Q: A tyrosine sits on one of the target's helices, just past a proline and an asparagine. What protein is this, and what faces it?

A: It is a DUF4269 domain-containing protein from Oceanirhabdus, faced by a 64-residue helical minibinder. Every structure and binding effect here is a presumably sensible guess from a prediction, and none is measured.

Q: The target sequence is: MESDWRNIKYLYSGSRKQKSAYDVLIKTNIFEILKGYDPILIGTIPIEIDIEKSDLDIACEVYDFDKFEQLVQNSFGNYNDFSINRMIYYDKEVFVANFFVDEFEIELYAEALSVEKQNGYRHMIIENRILNFGGSKVKDIIIKYKNNGLKTEPAFAKYLNLSGNPYDELLKFESVGDEDIEKLLKVKN

The starting binder is: MSDLKEMIFFHQMEEYFKENYGVKDLREFLKKNPEFYDEAKELYRKYFKDFPDFSFESFLKAIQ

Predicted complex (target, then binder):
């Protein structure tokens, strides 16, 4: 069974960074404010491959970006370094908002697609699956690469010796069976 | 800066080089053709001018 990533309660009993993240998420009331948009905490903190400067990434399912922008501006617009950027990704509009609370940068990401189908969520699931097979050895290597300046998906791509776009090539692992993943990780050892 | 903005930027740069130079593998192309680094840097600055904590040098490191 996959974990319920919508429920942030697991952070309360987690690592020091996860406990700090929990406090920020409760303090900002961000999951209640965004509840109509299926907010899910994604990225490195849920799967414990965060580094000191890691962000809090929240993915949302949004179809009315003007209405969402108004909510986000009204709710979070007074936080430090608040910004909103509407961008194009694969010919579709996406929404990104950023602001700081305590030691965390919070990034809100929205697209007109269920969160489980968004690339950011899919990356986290694939990465978690790889970490579950590879254990602490793989985790330590990924953290080492990230501390040397690589972002998460490029760090996994380097470890796995993937060419091309790390953000797209990593998604191909959704169709790779468990035996093939285990075989690949044993060769790297 | 979050991995999601870098993901979006990587795709936008891929589209630029595909359309203008027929490039199929951006990472390999830039490794083999360092004379295009200035153009990639200017593209980066154009798309991310409002993200002051994002740097082209960090992006290059991530693709190597």
């Amino acid at each position: 069974m996959e974990s319920d990533w919508r429920n942030i309660k697991y952070l309360y009993s987690g690592s020091r960074k996860q406990k700090s993240a929990y406090d920020v998420l409760i303090k900002t009331n961000i999951f209640e404010i965004l509840k109509g948009y299926d907010p899910i905490l994604i990225g490195t903190i849920p799967i414990e491959i965060d580094i000191e400067k890691s962000d809090l990434d929240i993915a949302c399912e949004v179809y009315d970006f003007d209405k969402f922008e108004q909510l986000v501006q009204n709710s979070f617009g007074n936080y430090n370094d608040f910004s909103i950027n509407r961008m194009i990704y694969y010919d579709k509009e996406v929404f990104v908002a950023n602001f700081f609370v305590d030691e965390f940068e919070i990034e809100l990401y929205a697209e007109a697609l269920s969160v489980e189908k968004q690339n950011g969520y899919r990356h986290m699931i694939i990465e978690n699956r790889i970490l579950n097979f590879g254990g602490s050895k793989v985790k330590d290597i990924i953290i080492k690469y990230k501390n040397n300046g690589l972002k998460t998906e490029p760090a996994f791509a380097k470890y796995l010796n993937l060419s091309g776009n790390p953000y797209d090539e990593l998604l191909k692992f959704e169709s790779v069976g468990d035996e093939d993943i285990e075989k690949l990780l044993k060769v790297k050892n | 800066m979050s991995d999601l903005k870098e993901m979006i930027f990587f795709h936008q740069m891929e589209e630029y080089f595909k359309e203008n130079y027929g490039v199929k593998d951006l990472r390999e192309f830039l490794k083999k053709n360092p004379e295009f680094y200035d153009e990639a840097k200017e593209l980066y600055r154009k798309y991310f001018k409002d993200f002051p904590d994002f740097s082209f040098e960090s992006f290059l490191k991530a693709i190597q």

Mutations are always in the binder, and residues numbered above 64 are the target's. What does the first trial, p.Glu14Asp with p.Phe51Ile, do?

A: Glu14, in the first helix, hydrogen-bonds to Asn165 near the like-charged Asp168; loop residue Phe51 rests on Asn85 and Met87. The variant is predicted to bind more tightly and becomes the parent. Both replacements keep those partners, while binder Lys5 gains a salt bridge to Glu107 and binder Glu6 a hydrogen bond to Tyr167. Smaller side chains may seat the helix better.

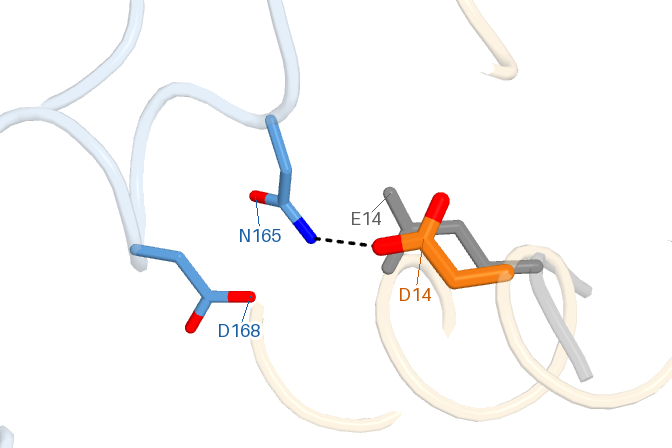
p.Glu14Asp beside Asn165 and Asp168, with the old side chain gray, the new one orange and target residues blue. Each close-up shows one of several predicted models, with close polar atoms joined by dashes; the discussion ignores those that don't recur across predictions.

Q: What about p.His11Thr with p.Ser58Phe?

A: His11 lies against Tyr89 and Tyr90, bonding to the latter's backbone; Ser58, in the fourth helix, grazes Gly149 and Lys151. The predicted effect is strongly negative. Thr11 trades the backbone bond for one to Asn165, Phe58 finds no stable partner, and the Lys5 salt bridge disappears. Either mutation could be responsible.

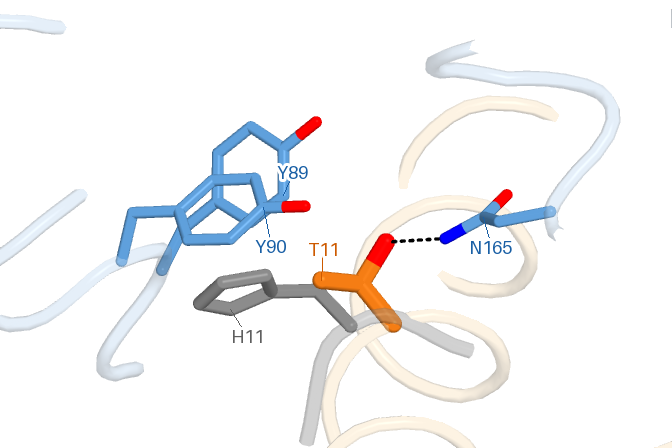
p.His11Thr with Tyr89, Tyr90 and Asn165.

Q: And p.Phe10His with p.Asp53Pro?

A: Phe10 covers Asn165, Pro166 and Tyr167; loop residue Asp53 sits near two acids, the target's Asp55 and Glu105. This pair is inferior by the score. His10 keeps the same neighbours, while Pro53 has none. A polar ring may suit this patch less, or proline may strain the loop.

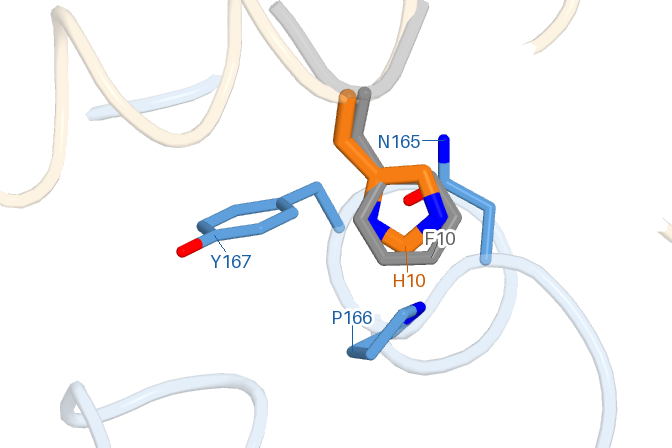
p.Phe10His against Asn165, Pro166 and Tyr167.

Q: How do p.Ser2Asp and p.Asp3Glu fare?

A: Ser2 only brushes the target, whereas Asp3 leans on Lys151 and hydrogen-bonds to Thr152, including its backbone. The variant is predicted to bind much more weakly. Glu3 loses those contacts, and both new acids skim Glu107. Extra length probably spoils the bonding geometry, and added negative charge may be repelled.

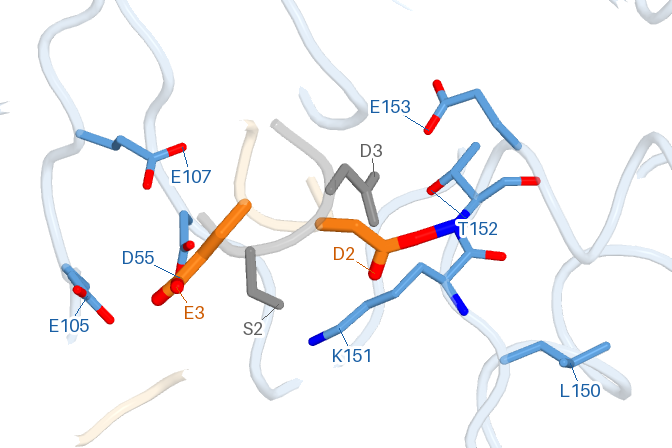
p.Ser2Asp and p.Asp3Glu near Glu107, Lys151 and Thr152.

Q: What follows from p.Glu6Val with p.Asp14His?

A: Glu6 touches Lys151 and bonds to Tyr167; Asp14 bonds to Asn165. The predicted effect is negative. Val6 reaches only Lys151 and His14 has no lasting contact, so the helix plausibly loses support at two points.

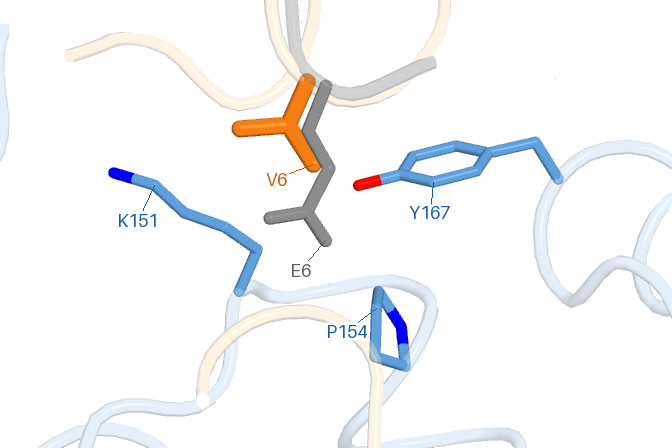
p.Glu6Val with Lys151, Pro154 and Tyr167.

Q: What about p.Gln12Ile with p.Lys61Tyr?

A: Gln12 hydrogen-bonds to the Ile88 backbone; Lys61, in the fourth helix, bonds to the Asn148 backbone and rests on Gly149. By the score, the result is inferior. Tyr61 keeps its contacts and adds packing on Asn148, but Ile12's side chain cannot hydrogen-bond, which may be the cost.

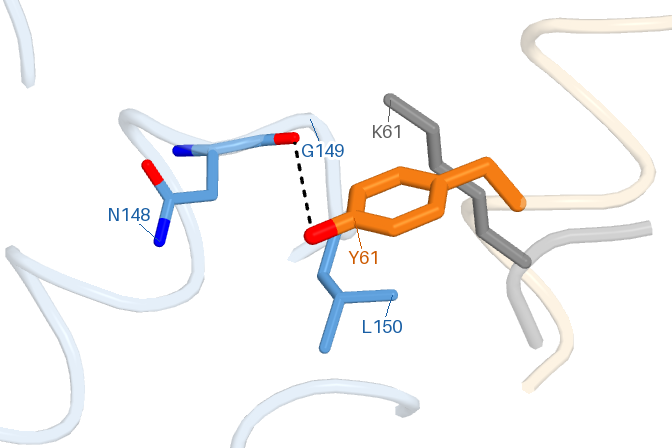
p.Lys61Tyr beside Asn148, Gly149 and Leu150.

Q: And p.Glu6Leu with p.Pro52Lys?

A: Glu6 still lies against Lys151 and Tyr167, while loop residue Pro52 has no regular partner. This variant is predicted to bind more tightly and becomes the parent. Leu6 keeps both neighbours, binder Asp3 now bonds to Tyr167, and Lys52 just reaches Asp81. Leucine probably suits the aromatic ring and the lysine's hydrocarbon stem, though its contribution isn't isolated.

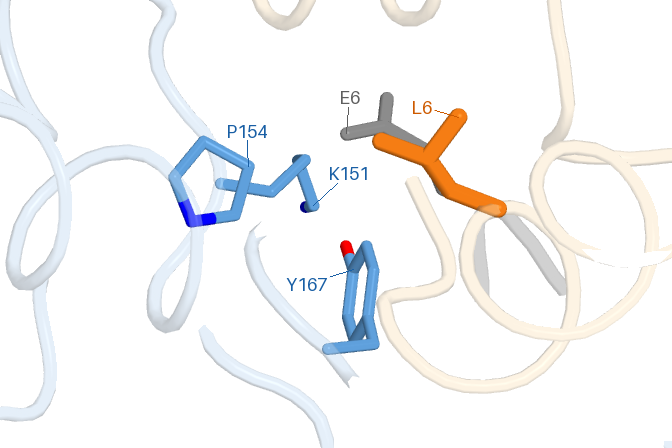
p.Glu6Leu among Lys151, Pro154 and Tyr167.

Q: How does p.Phe10Met do with p.Arg27Val?

A: Phe10 spans Asn165 to Tyr167; Arg27, in the second helix, hydrogen-bonds to the backbones of Leu162 and Gly164. The predicted effect is negative. Met10 misses Pro166, Val27 merely rests on Gly164, and binder Phe48 and Ile51 leave Met87. Any of these losses might matter.

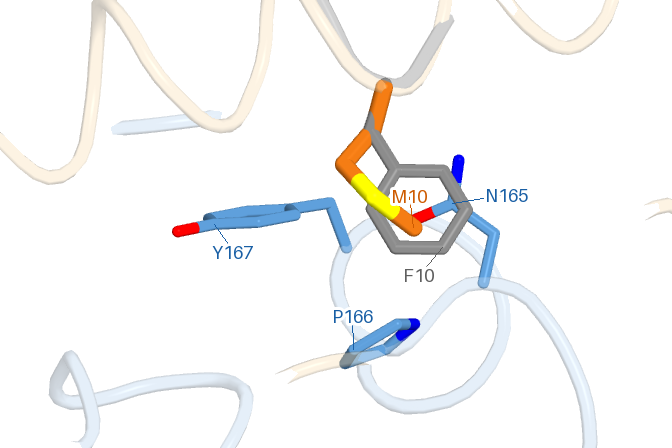
p.Phe10Met facing Asn165, Pro166 and Tyr167.

Q: Suppose p.Phe10Met comes with p.Asp50Asn instead?

A: Phe10 starts on the same patch, and loop residue Asp50 has no consistent contact. The variant is inferior by the score. Asn50 hardly reaches Asn85, and Met10 again misses Pro166, suggesting that a ring covers the proline better.

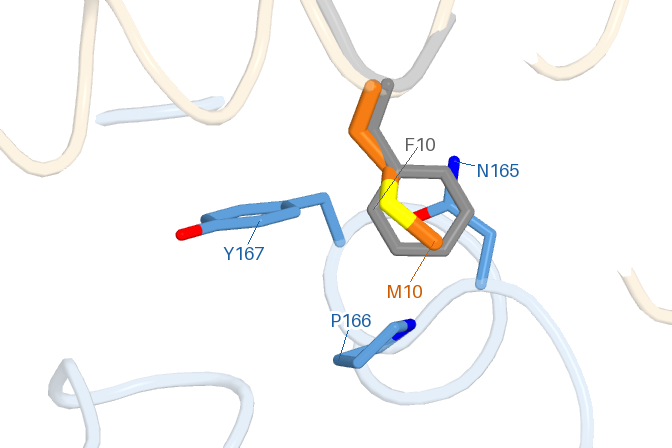
p.Phe10Met with Asn165, Pro166 and Tyr167.

Q: And p.Arg27Val with p.Arg45Glu?

A: Arg27 has its backbone bonds; Arg45, in the third helix, holds nothing on the target. Predicted binding is about unchanged, and the parent stays. Val27 loses the bonds and Glu45 adds no contact. Those bonds therefore look dispensable, pointing further to Met10 in the earlier pairing.

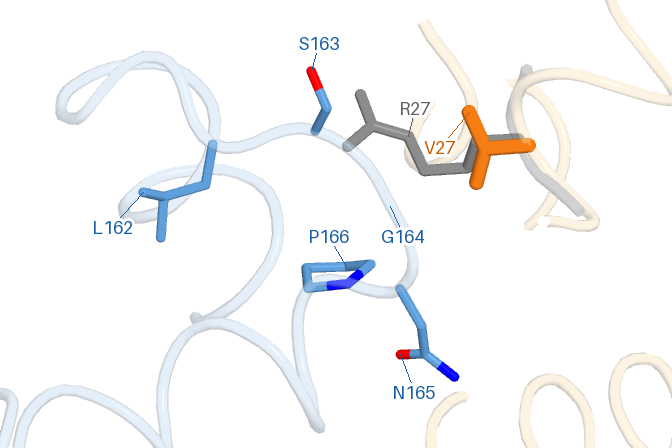
p.Arg27Val beside Leu162 and Gly164.

Q: What do p.Asp14Asn and p.Asp25Tyr do?

A: Asp14 bonds to Asn165, and loop residue Asp25 grazes Ser163 and Gly164. The pair is predicted to bind far more weakly. Neither replacement holds a contact, and binder Asp3 no longer packs against Thr152. An acid may accept Asn165's hydrogen bond better, although the bulky tyrosine could also interfere.

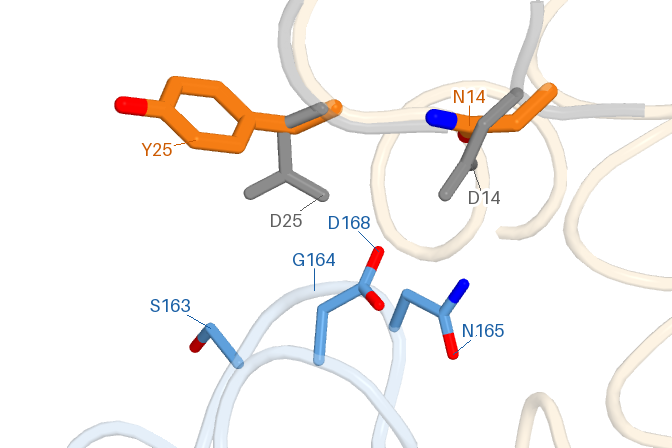
p.Asp14Asn and p.Asp25Tyr near Ser163, Gly164 and Asn165.

Q: What about p.Asp3Phe with p.Lys5Asn?

A: Asp3 bonds to Thr152 and Tyr167; Lys5 bonds to Asn98 and pairs with Glu107. The predicted effect is severely negative. No reliable bound arrangement emerges, so new contacts cannot be described. Removing two polar anchors together is the likely cause.

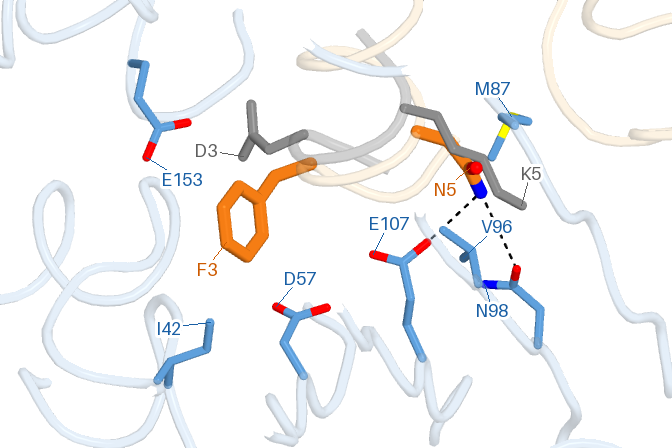
p.Asp3Phe and p.Lys5Asn with Asn98, Glu107 and Glu153.

Q: And p.Phe10Trp with p.Asp25Asn?

A: Phe10 lies over Asn165, Pro166 and Tyr167, with Asp25 at the interface's edge. By the score it is a near tie, and the parent remains. Trp10 gives up Tyr167 but keeps Asn165 and Pro166, while Asn25 stays peripheral. A large aromatic ring seems acceptable here.

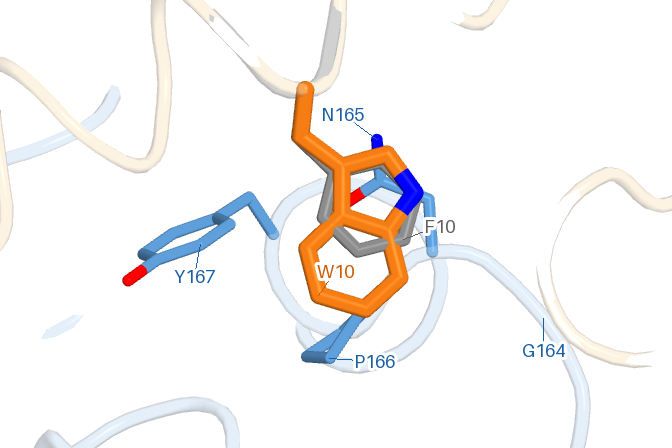
p.Phe10Trp over Asn165, Pro166 and Tyr167.

Q: How about p.His11Tyr with p.Arg27Ser?

A: His11 rests on Tyr89 and Tyr90; Arg27 bonds to Leu162 and Gly164. This variant is markedly inferior by the score. Tyr11 keeps both neighbours and Ser27 the Gly164 bond, but binder Asp3 loses its Tyr167 bond. Since valine seems tolerated at 27, the larger ring may be shifting the helix, though the contacts don't settle it.

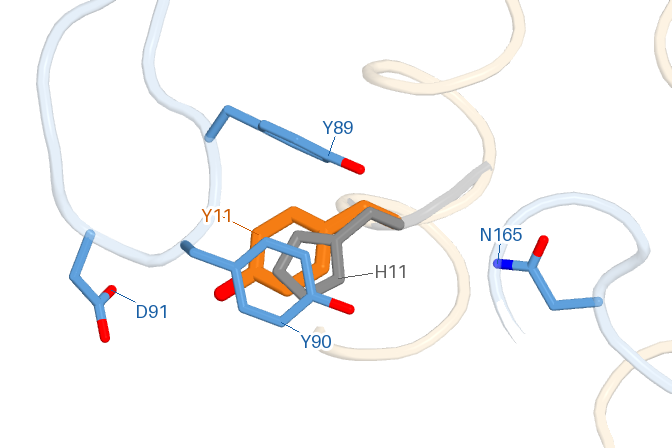
p.His11Tyr beside Tyr89 and Tyr90.

Q: And p.Leu6Phe with p.Met7Leu?

A: Leu6 touches Lys151 and Tyr167; Met7 lies between Tyr89 and Tyr167. The variant is predicted to bind more weakly. Both replacements keep their partners, but binder Asp3 loses Lys151 and Thr152. Added bulk or branching may displace the start of the helix.

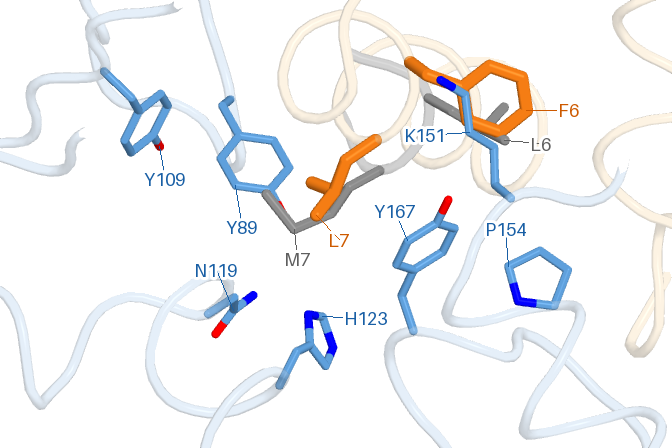
p.Leu6Phe and p.Met7Leu among Tyr89, Lys151 and Tyr167.

Q: Which design is best overall?

A: The one carrying p.Glu6Leu, p.Glu14Asp, p.Phe51Ile and p.Pro52Lys. It has a confidently modelled interface and is predicted to bind much more tightly than the start.

Its sequence is: MSDLKLMIFFHQMDEYFKENYGVKDLREFLKKNPEFYDEAKELYRKYFKDIKDFSFESFLKAIQ

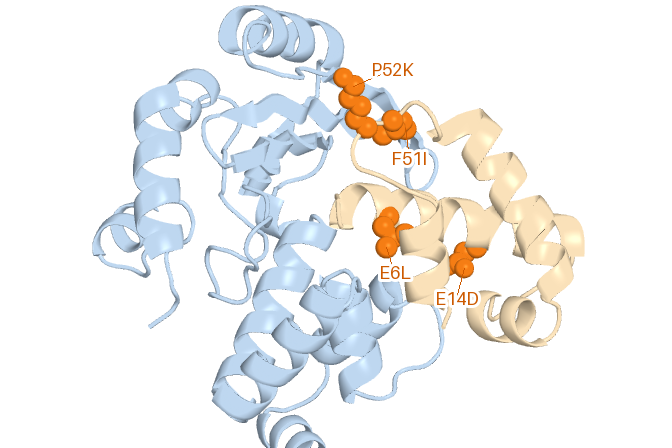
The final complex, with the target pale blue, the binder pale orange and changed side chains as orange spheres.

Q: What does this target want from a binder?

A: The predictions favor an interface carried by the binder's first helix, though paired mutations leave individual credit uncertain. Its polar anchors are a short acid at 3 for Thr152 and Tyr167, lysine at 5 for Glu107, glutamine at 12 for the Ile88 backbone, and aspartate at 14 for Asn165. Between them, the preference is for leucine at 6 and methionine at 7 against Tyr167, a large aromatic at 10 over Pro166, and histidine at 11 against Tyr89 and Tyr90. Isoleucine at 51 suits Met87, while 27 appears more forgiving. The predictions disfavor lengthening or removing the acid at 3, neutralizing 14, and putting methionine at 10 or extra bulk at 6 or 11.